Engineer: The target is the DUF3791 domain-containing protein from Eubacteriales.

Target sequence: MSREENVLNMQITIANTMKQEWNIDFCEVSELLDKYDLLPYIDTCYETYNSMGIYGILQDLKSYMNAIEGVV

Starting minibinder: SMKTAEELEEQLDEVIEQGKELAKETDPNFDDPAELLEELKEEYVEVLEEDPDSPELRKIGRDIVKVLIEVQALIEKVEKQ

This is the structural model for those sequences.
């Protein structure tokens, strides 16, 4: 179990959970991943996210995207 | 709970097979993102077997996720019709 393998697994899990919890389709998931460059961000946050629950991770991602848009 | 490399590969294979089946039904002559996903998965597994800590896995992994979600989006679009 390498860090890289665990990061890939986390990225896939987050993308699927985004779809389910935010009630969006896969097209919109793809758009969000691209627009906000979320996959490298998740990689950067991996050690922190690995100690969190998935719903806390999703809230952090919402906060991150809102900060990029300049919305508080 | 963690997934093994085998479980991750099985997950990818399921999406690849669904995507390839979709391509056969629509247009066998256009580029198929499921074929790209399969190529990326095979490259990932090959690099992983050589060096599980290779920095190339990071780049290949991000491409896998992007193409995986694109394939799933196409499958979902057809299933809603």
């Amino acid at each position: 179990m390498s860090r890289e393998e665990n990061v890939l697994n986390m990225q896939i899990t987050i993308a699927n959970t985004m779809k389910q919890e935010w009630n969006i389709d896969f097209c919109e998931v793809s758009e969000l991943l691209d627009k906000y460059d979320l996959l490298p961000y998740i990689d950067t946050c991996y050690e922190t996210y690995n100690s969190m629950g998935i719903y806390g991770i999703l809230q952090d991602l919402k906060s991150y995207m809102n900060a990029i848009e300049g919305v508080v | 709970s963690m997934k093994t490399a085998e479980e991750l590969e099985e997950q990818l294979d399921e999406v690849i097979e669904q995507g390839k089946e979709l391509a056969k039904e629509t247009d066998p002559n256009f580029d198929d993102p499921a074929e790209l996903l399969e190529e990326l998965k095979e490259e990932y597994v090959e690099v992983l077997e050589e060096d599980p800590d290779s920095p190339e896995l990071r780049k290949i992994g991000r491409d896998i996720v992007k193409v995986l979600i694109e394939v799933q989006a196409l499958i979902e679009k057809v299933e809603k019709q």

Analyst: All structures and binding effects here are computed predictions, not experimental measurements.

Engineer: The first trial changes binder Ile69 to Met and Gln72 to Met, in helix 3. Both touch target Phe26, and Ile69 also meets target Ala15, Val29 and Ser30. What happens?

Analyst: The design ranks about the same, so the baseline stays. The methionines keep the same partners, apparently adding nothing.

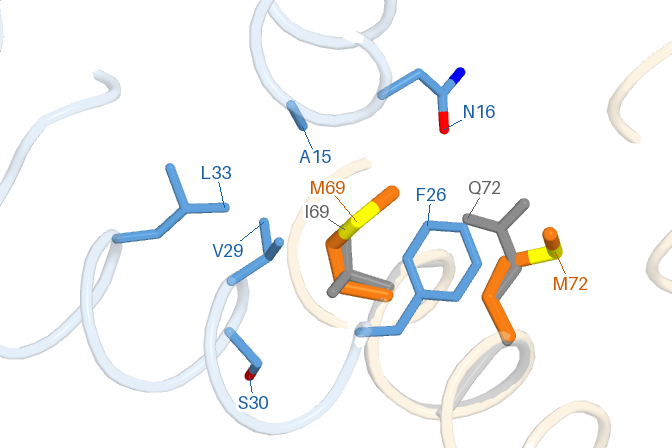
Ile69 to Met and Gln72 to Met, with old side chains gray, new ones orange, and target Ala15, Phe26, Val29 and Ser30 blue. Here and below, any dashes link polar atoms that lie close in one sampled model; the text counts only contacts that most of the models share.

Engineer: In binder helix 2, Tyr44 rests on target Leu8, and Leu48 on target Glu5. What about Tyr44 to Arg with Leu48 to Ala?

Analyst: Predicted affinity holds level. Arg44 keeps target Leu8, pairs with target Glu5 and hydrogen-bonds to target Glu4's backbone. Losses may offset this: Ala48 has no steady partner, and binder Arg58 loses its Glu4 salt bridge.

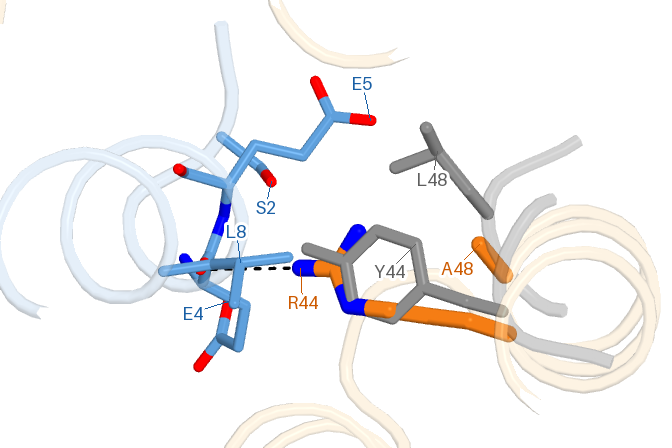
Tyr44 to Arg and Leu48 to Ala, beside target Glu4, Glu5 and Leu8.

Engineer: And Tyr44 to Arg with Pro52 to Glu, a loop position whose backbone hydrogen-bonds to target Ser2?

Analyst: Again the ranking hardly moves. Glu52 keeps that bond and leans on Ser2. Arg44 retains target Leu8 and bridges to target Glu4 while binder Arg58 loses that bridge, probably an even trade.

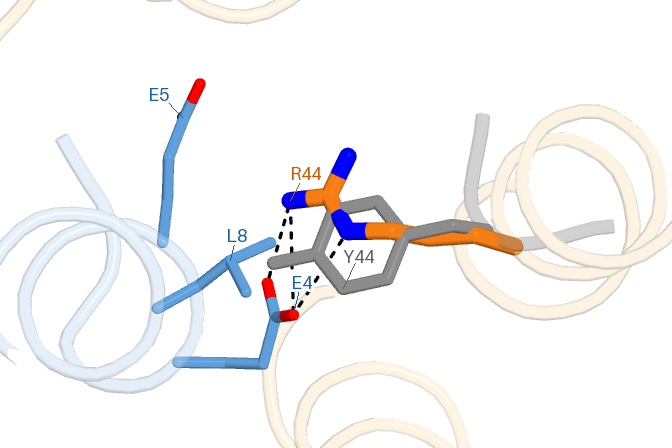
Tyr44 to Arg, with target Glu4, Glu5 and Leu8.

Engineer: Binder Leu68, in helix 3, sits against target Ile12. How does Leu68 to Phe fare?

Analyst: About as well as the baseline. The ring meets the same isoleucine and finds no additional partner.

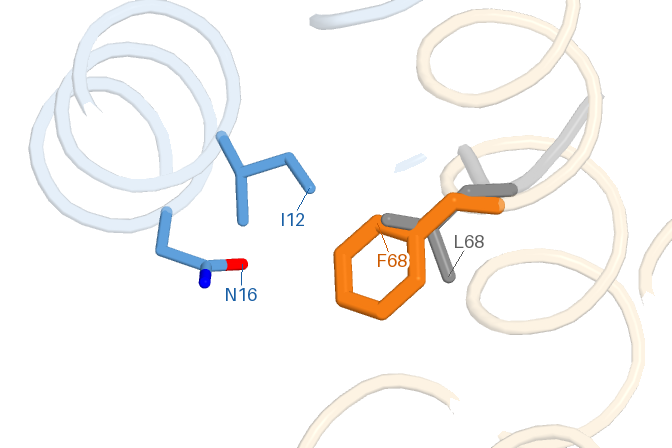
Leu68 to Phe, near target Ile12 and Asn16.

Engineer: Gly61, in the same helix, only grazes target Leu8. What does Gly61 to Met do?

Analyst: It ranks far worse, and no reliable bound arrangement emerges. With no contacts to read, I can only infer that the helix lies too close to the target to admit a large side chain.

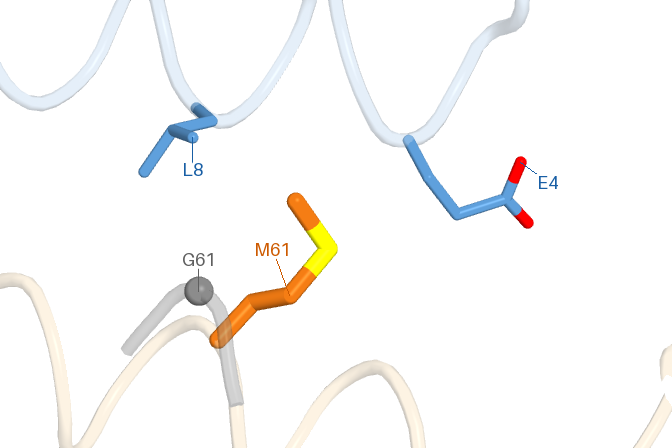
Gly61 to Met, with target Glu4 and Leu8.

Engineer: Binder Arg58, also in helix 3, forms salt bridges with target Glu4 and Asp43 but sits near positively charged target Arg3. What about Arg58 to Ile?

Analyst: Predicted affinity is essentially unchanged. Ile58 contacts target Glu4 and Val7, and binder Lys80 gains a bridge to target Asp25. These contacts and reduced repulsion may balance the lost bridges.

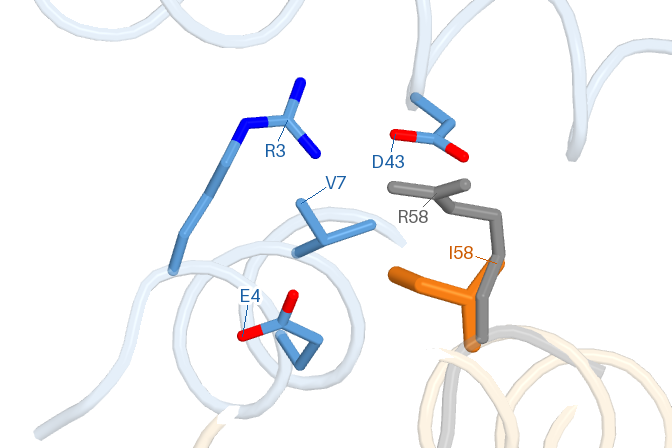
Arg58 to Ile, among target Arg3, Glu4, Val7 and Asp43.

Engineer: Next come Leu57 to Arg and Glu76 to Gln, in helix 3. Leu57 touches target Glu4. Glu76 bridges to target Lys19, contacts target Asp25 and Phe26, and hydrogen-bonds to the Phe26 backbone.

Analyst: The modelled interface deteriorates sharply. Arg57 pairs with target Glu4 and binder Lys66 with target Asp34, but Gln76 keeps only its packing against Phe26, and binder Ile69 loses target Val29. Losing Glu76's polar bonds is a plausible cause, though neither substitution is isolated.

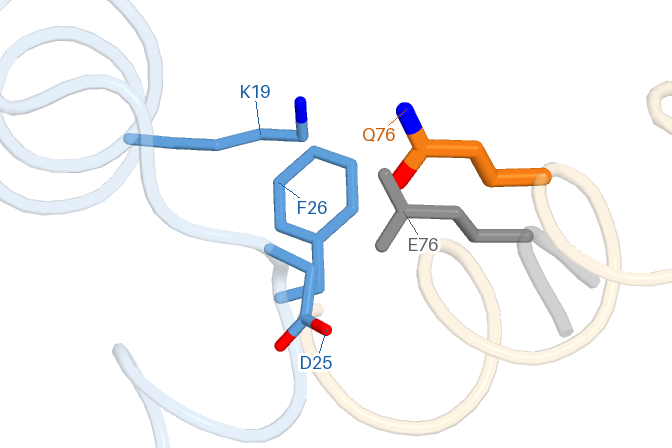
Glu76 to Gln, beside target Lys19, Asp25 and Phe26.

Engineer: What about Glu49 to Lys with Ile69 to Val? Glu49, in helix 2, has no lasting target contact, while Ile69 covers the patch around target Phe26.

Analyst: The ranking stays about level. Lys49 also has no partner. The shorter Val69 loses target Ala15 but keeps Phe26, Val29 and Ser30, which seems sufficient.

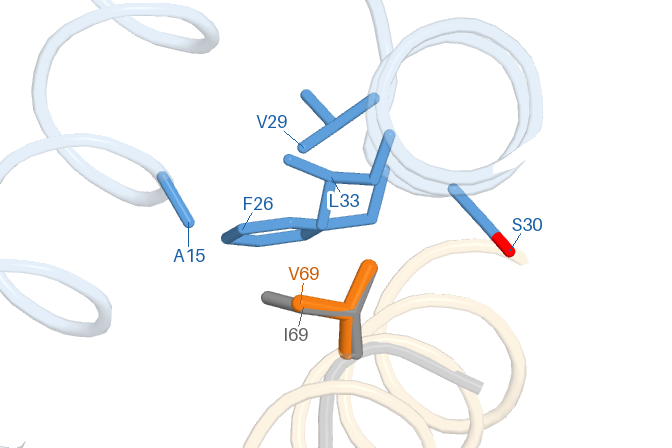
Ile69 to Val, with target Ala15, Phe26, Val29 and Ser30.

Engineer: Binder Met2, in the opening loop, brushes target Asn6, and Arg62, in helix 3, lies on target Leu39 and Pro40. What follows from Met2 to Trp with Arg62 to Leu?

Analyst: No real change in predicted affinity. Trp2 reaches target Met10, Thr13, Ile54 and Ile57, but Leu62 keeps only Leu39, and binder Arg58 loses its bridge to target Glu4. The effects may cancel.

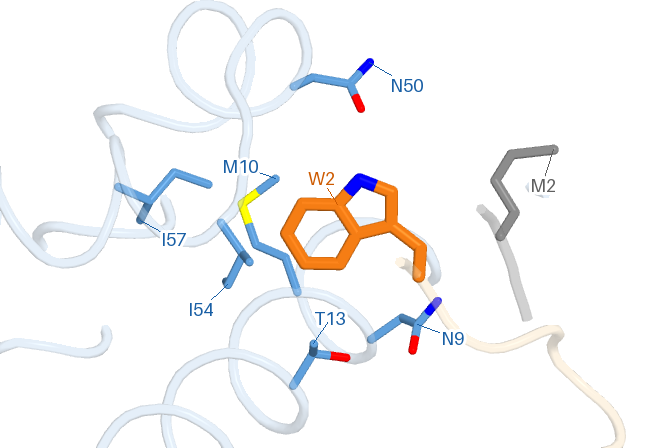
Met2 to Trp, with the old binder overlaid on the new pose, near target Met10, Thr13, Ile54 and Ile57.

Engineer: Binder Ile64, in helix 3, presses against target Leu8. And Ile64 to Phe?

Analyst: Predicted affinity falls. Phe64 only skims target Leu8 and Ile12, and the binder's own Leu8 loses contact with target Leu8. The ring probably fits this space poorly.

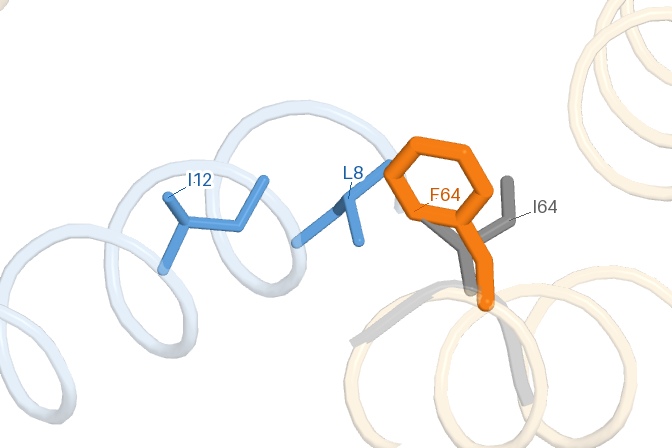
Ile64 to Phe, beside target Leu8 and Ile12.

Engineer: Binder Lys3, in the opening loop, touches target Asn9. How does Lys3 to Met do?

Analyst: It ranks better and becomes the baseline. Met3 hydrogen-bonds to Asn9 through its backbone and lies against target Ile12. Binder Leu8 also reaches Ile12, and binder Lys80 pairs with target Asp25. An uncharged, flexible side chain likely suits that hydrophobic isoleucine better.

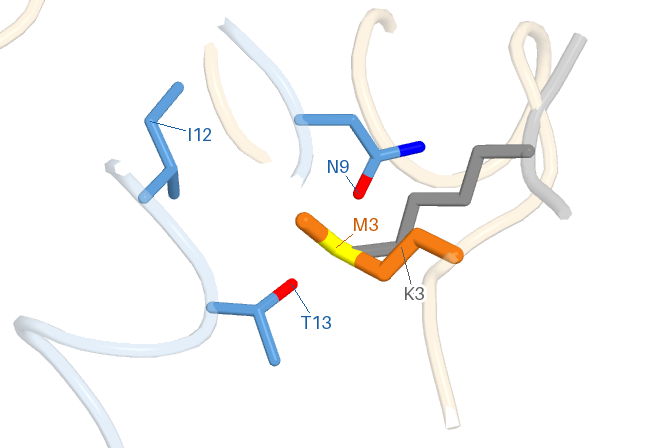
Lys3 to Met, with target Asn9, Ile12 and Thr13.

Engineer: In this baseline, binder Met2 rests on target Asn9 and Met10. What about Met2 to Tyr?

Analyst: It ranks much the same. Tyr2 contacts target Met10 and Thr13, and binder Tyr44 bonds to target Glu4's backbone. Binder Leu8 loses target Asn9 and Ile12, however, perhaps cancelling the gains.

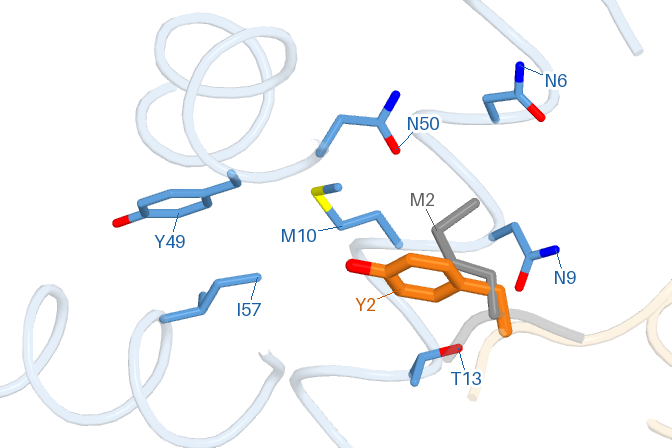
Met2 to Tyr, near target Asn9, Met10 and Thr13.

Engineer: Binder Lys80, in helix 3, now has that salt bridge to target Asp25. What happens with Lys80 to Met?

Analyst: Predicted affinity barely shifts. Met80 makes no steady contact, suggesting that this bridge near the chain end contributes little.

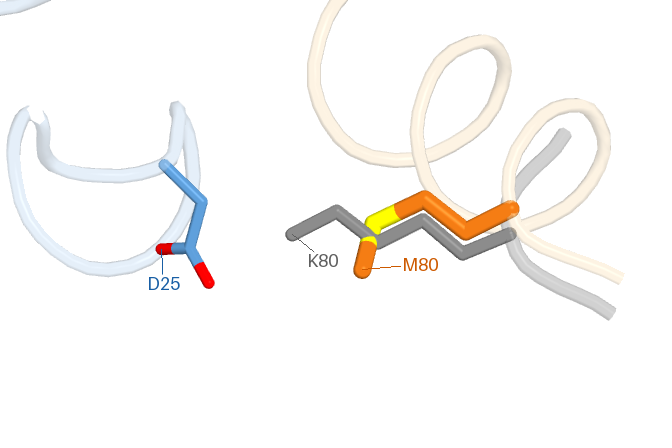
Lys80 to Met, with target Asp25.

Engineer: And Met2 to Ala, at the loop position touching target Asn9 and Met10?

Analyst: The modelled interface deteriorates. Ala2 loses both partners, binder Met3 loses target Ile12, and binder Leu8 loses target Asn9 and Ile12. Since Tyr and, in a paired trial, Trp are tolerated, bulk here probably helps seat the loop.

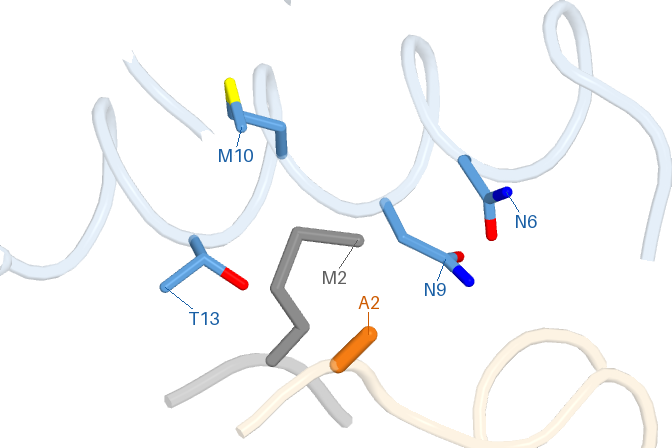
Met2 to Ala, near target Asn6, Asn9, Met10 and Thr13.

Engineer: Back in helix 2, binder Tyr44 lies on target Leu8. What does Tyr44 to Val give?

Analyst: Predicted affinity falls steeply. Val44 has no stable target contact, binder Leu8 loses target Asn9, and binder Asp53 approaches the like-charged target Glu4. Arg keeps the target Leu8 contact in both its trials, so reach may matter more than aromaticity.

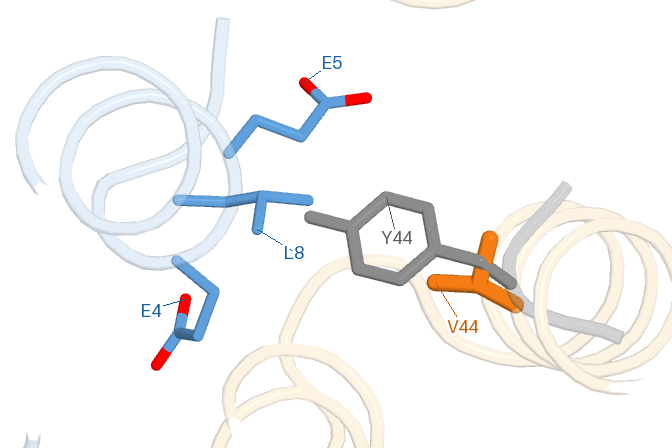
Tyr44 to Val, with target Glu4, Glu5 and Leu8.

Engineer: What about Gln11 to Leu with Leu68 to Tyr? Gln11, in helix 1, grazes target Ile12 and Asn16, and Leu68 sits on that same Ile12.

Analyst: The modelled interface improves, and both substitutions enter the baseline. Tyr68 keeps Ile12 and adds packing and a hydrogen bond with Asn16, while Leu11 remains marginal. Binder Tyr44 gains bonds to the backbone of target Glu4 and Glu5, though some packing on target Phe26 and Val29 goes. Because Phe68 made no difference, the hydroxyl is a likely contributor, but Leu11 may share the credit.

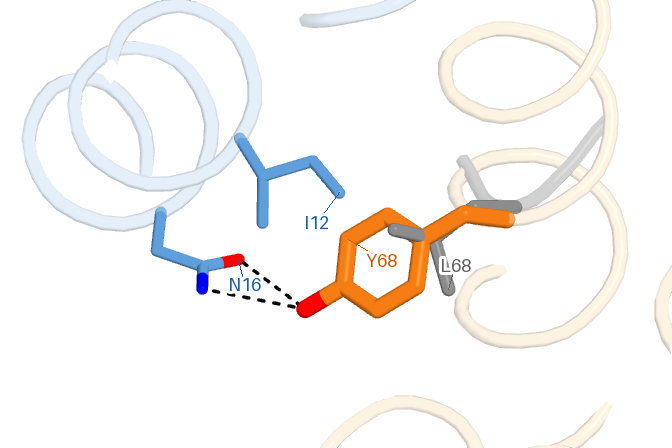
Leu68 to Tyr, beside target Ile12 and Asn16.

Engineer: Binder Leu12, in helix 1, lightly touches target Ile12, and Lys66, in helix 3, lies along target Leu39. How do Leu12 to Gly and Lys66 to Gln fare together?

Analyst: They rank far worse. Gly12 has no steady partner, and Gln66 only skims target Ser30, Leu33, Asp34 and Leu39. Despite some new packing elsewhere, binder Met2 loses target Asn9 and Met10, and binder Met3 loses target Ile12. Glycine may destabilize helix 1 and unseat the loop, but the two effects cannot be separated.

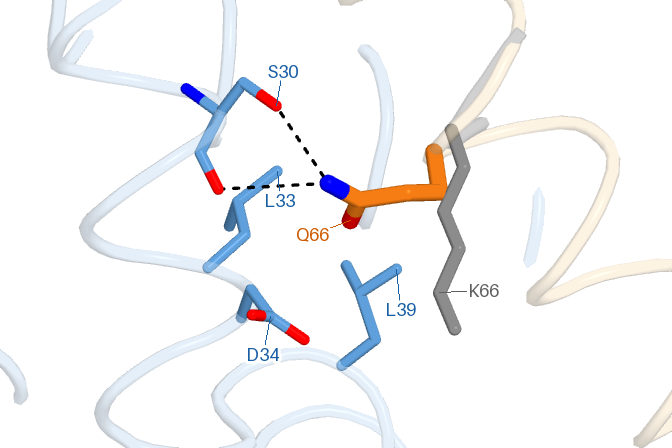
Lys66 to Gln, with target Ser30, Leu33, Asp34 and Leu39.

Engineer: Which design is best overall?

Analyst: The one carrying Lys3 to Met, Gln11 to Leu and Leu68 to Tyr. It ranks better than the start, and its interface is predicted with confidence.

Final sequence: SMMTAEELEELLDEVIEQGKELAKETDPNFDDPAELLEELKEEYVEVLEEDPDSPELRKIGRDIVKVYIEVQALIEKVEKQ

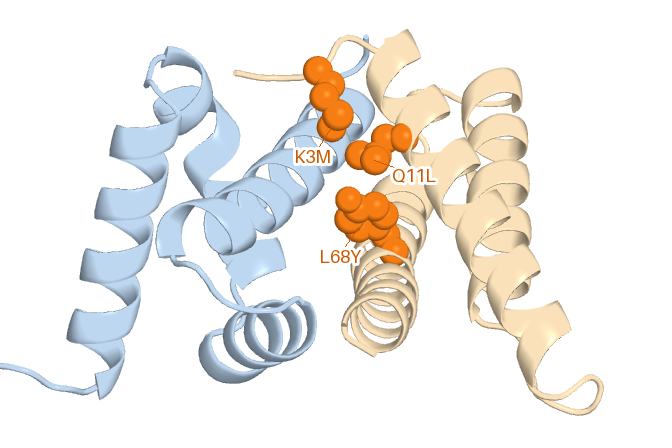
The final complex, with the target pale blue, the binder pale orange and the substituted side chains as orange spheres.

Engineer: What does this target want from a binder?

Analyst: The predictions favor hydrophobic cover over target Leu8, Met10 and Ile12. On the binder, that means a large residue at 2, Met at 3, Leu at 8, a long side chain at 44 and Ile at 64. They also favor Tyr68 bonding to target Asn16, seen together with Leu11. Near target Phe26, binder position 69 accepts Ile, Met or Val, and Glu76 looks worth keeping for its bonds to target Lys19 and the Phe26 backbone. The salt bridges from binder positions 58 and 80 each appear dispensable.

The predictions disfavor bulk at binder position 61, Phe at 64 and short side chains at 2 or 44, as well as Arg57 combined with Gln76, and Gly12 combined with Gln66.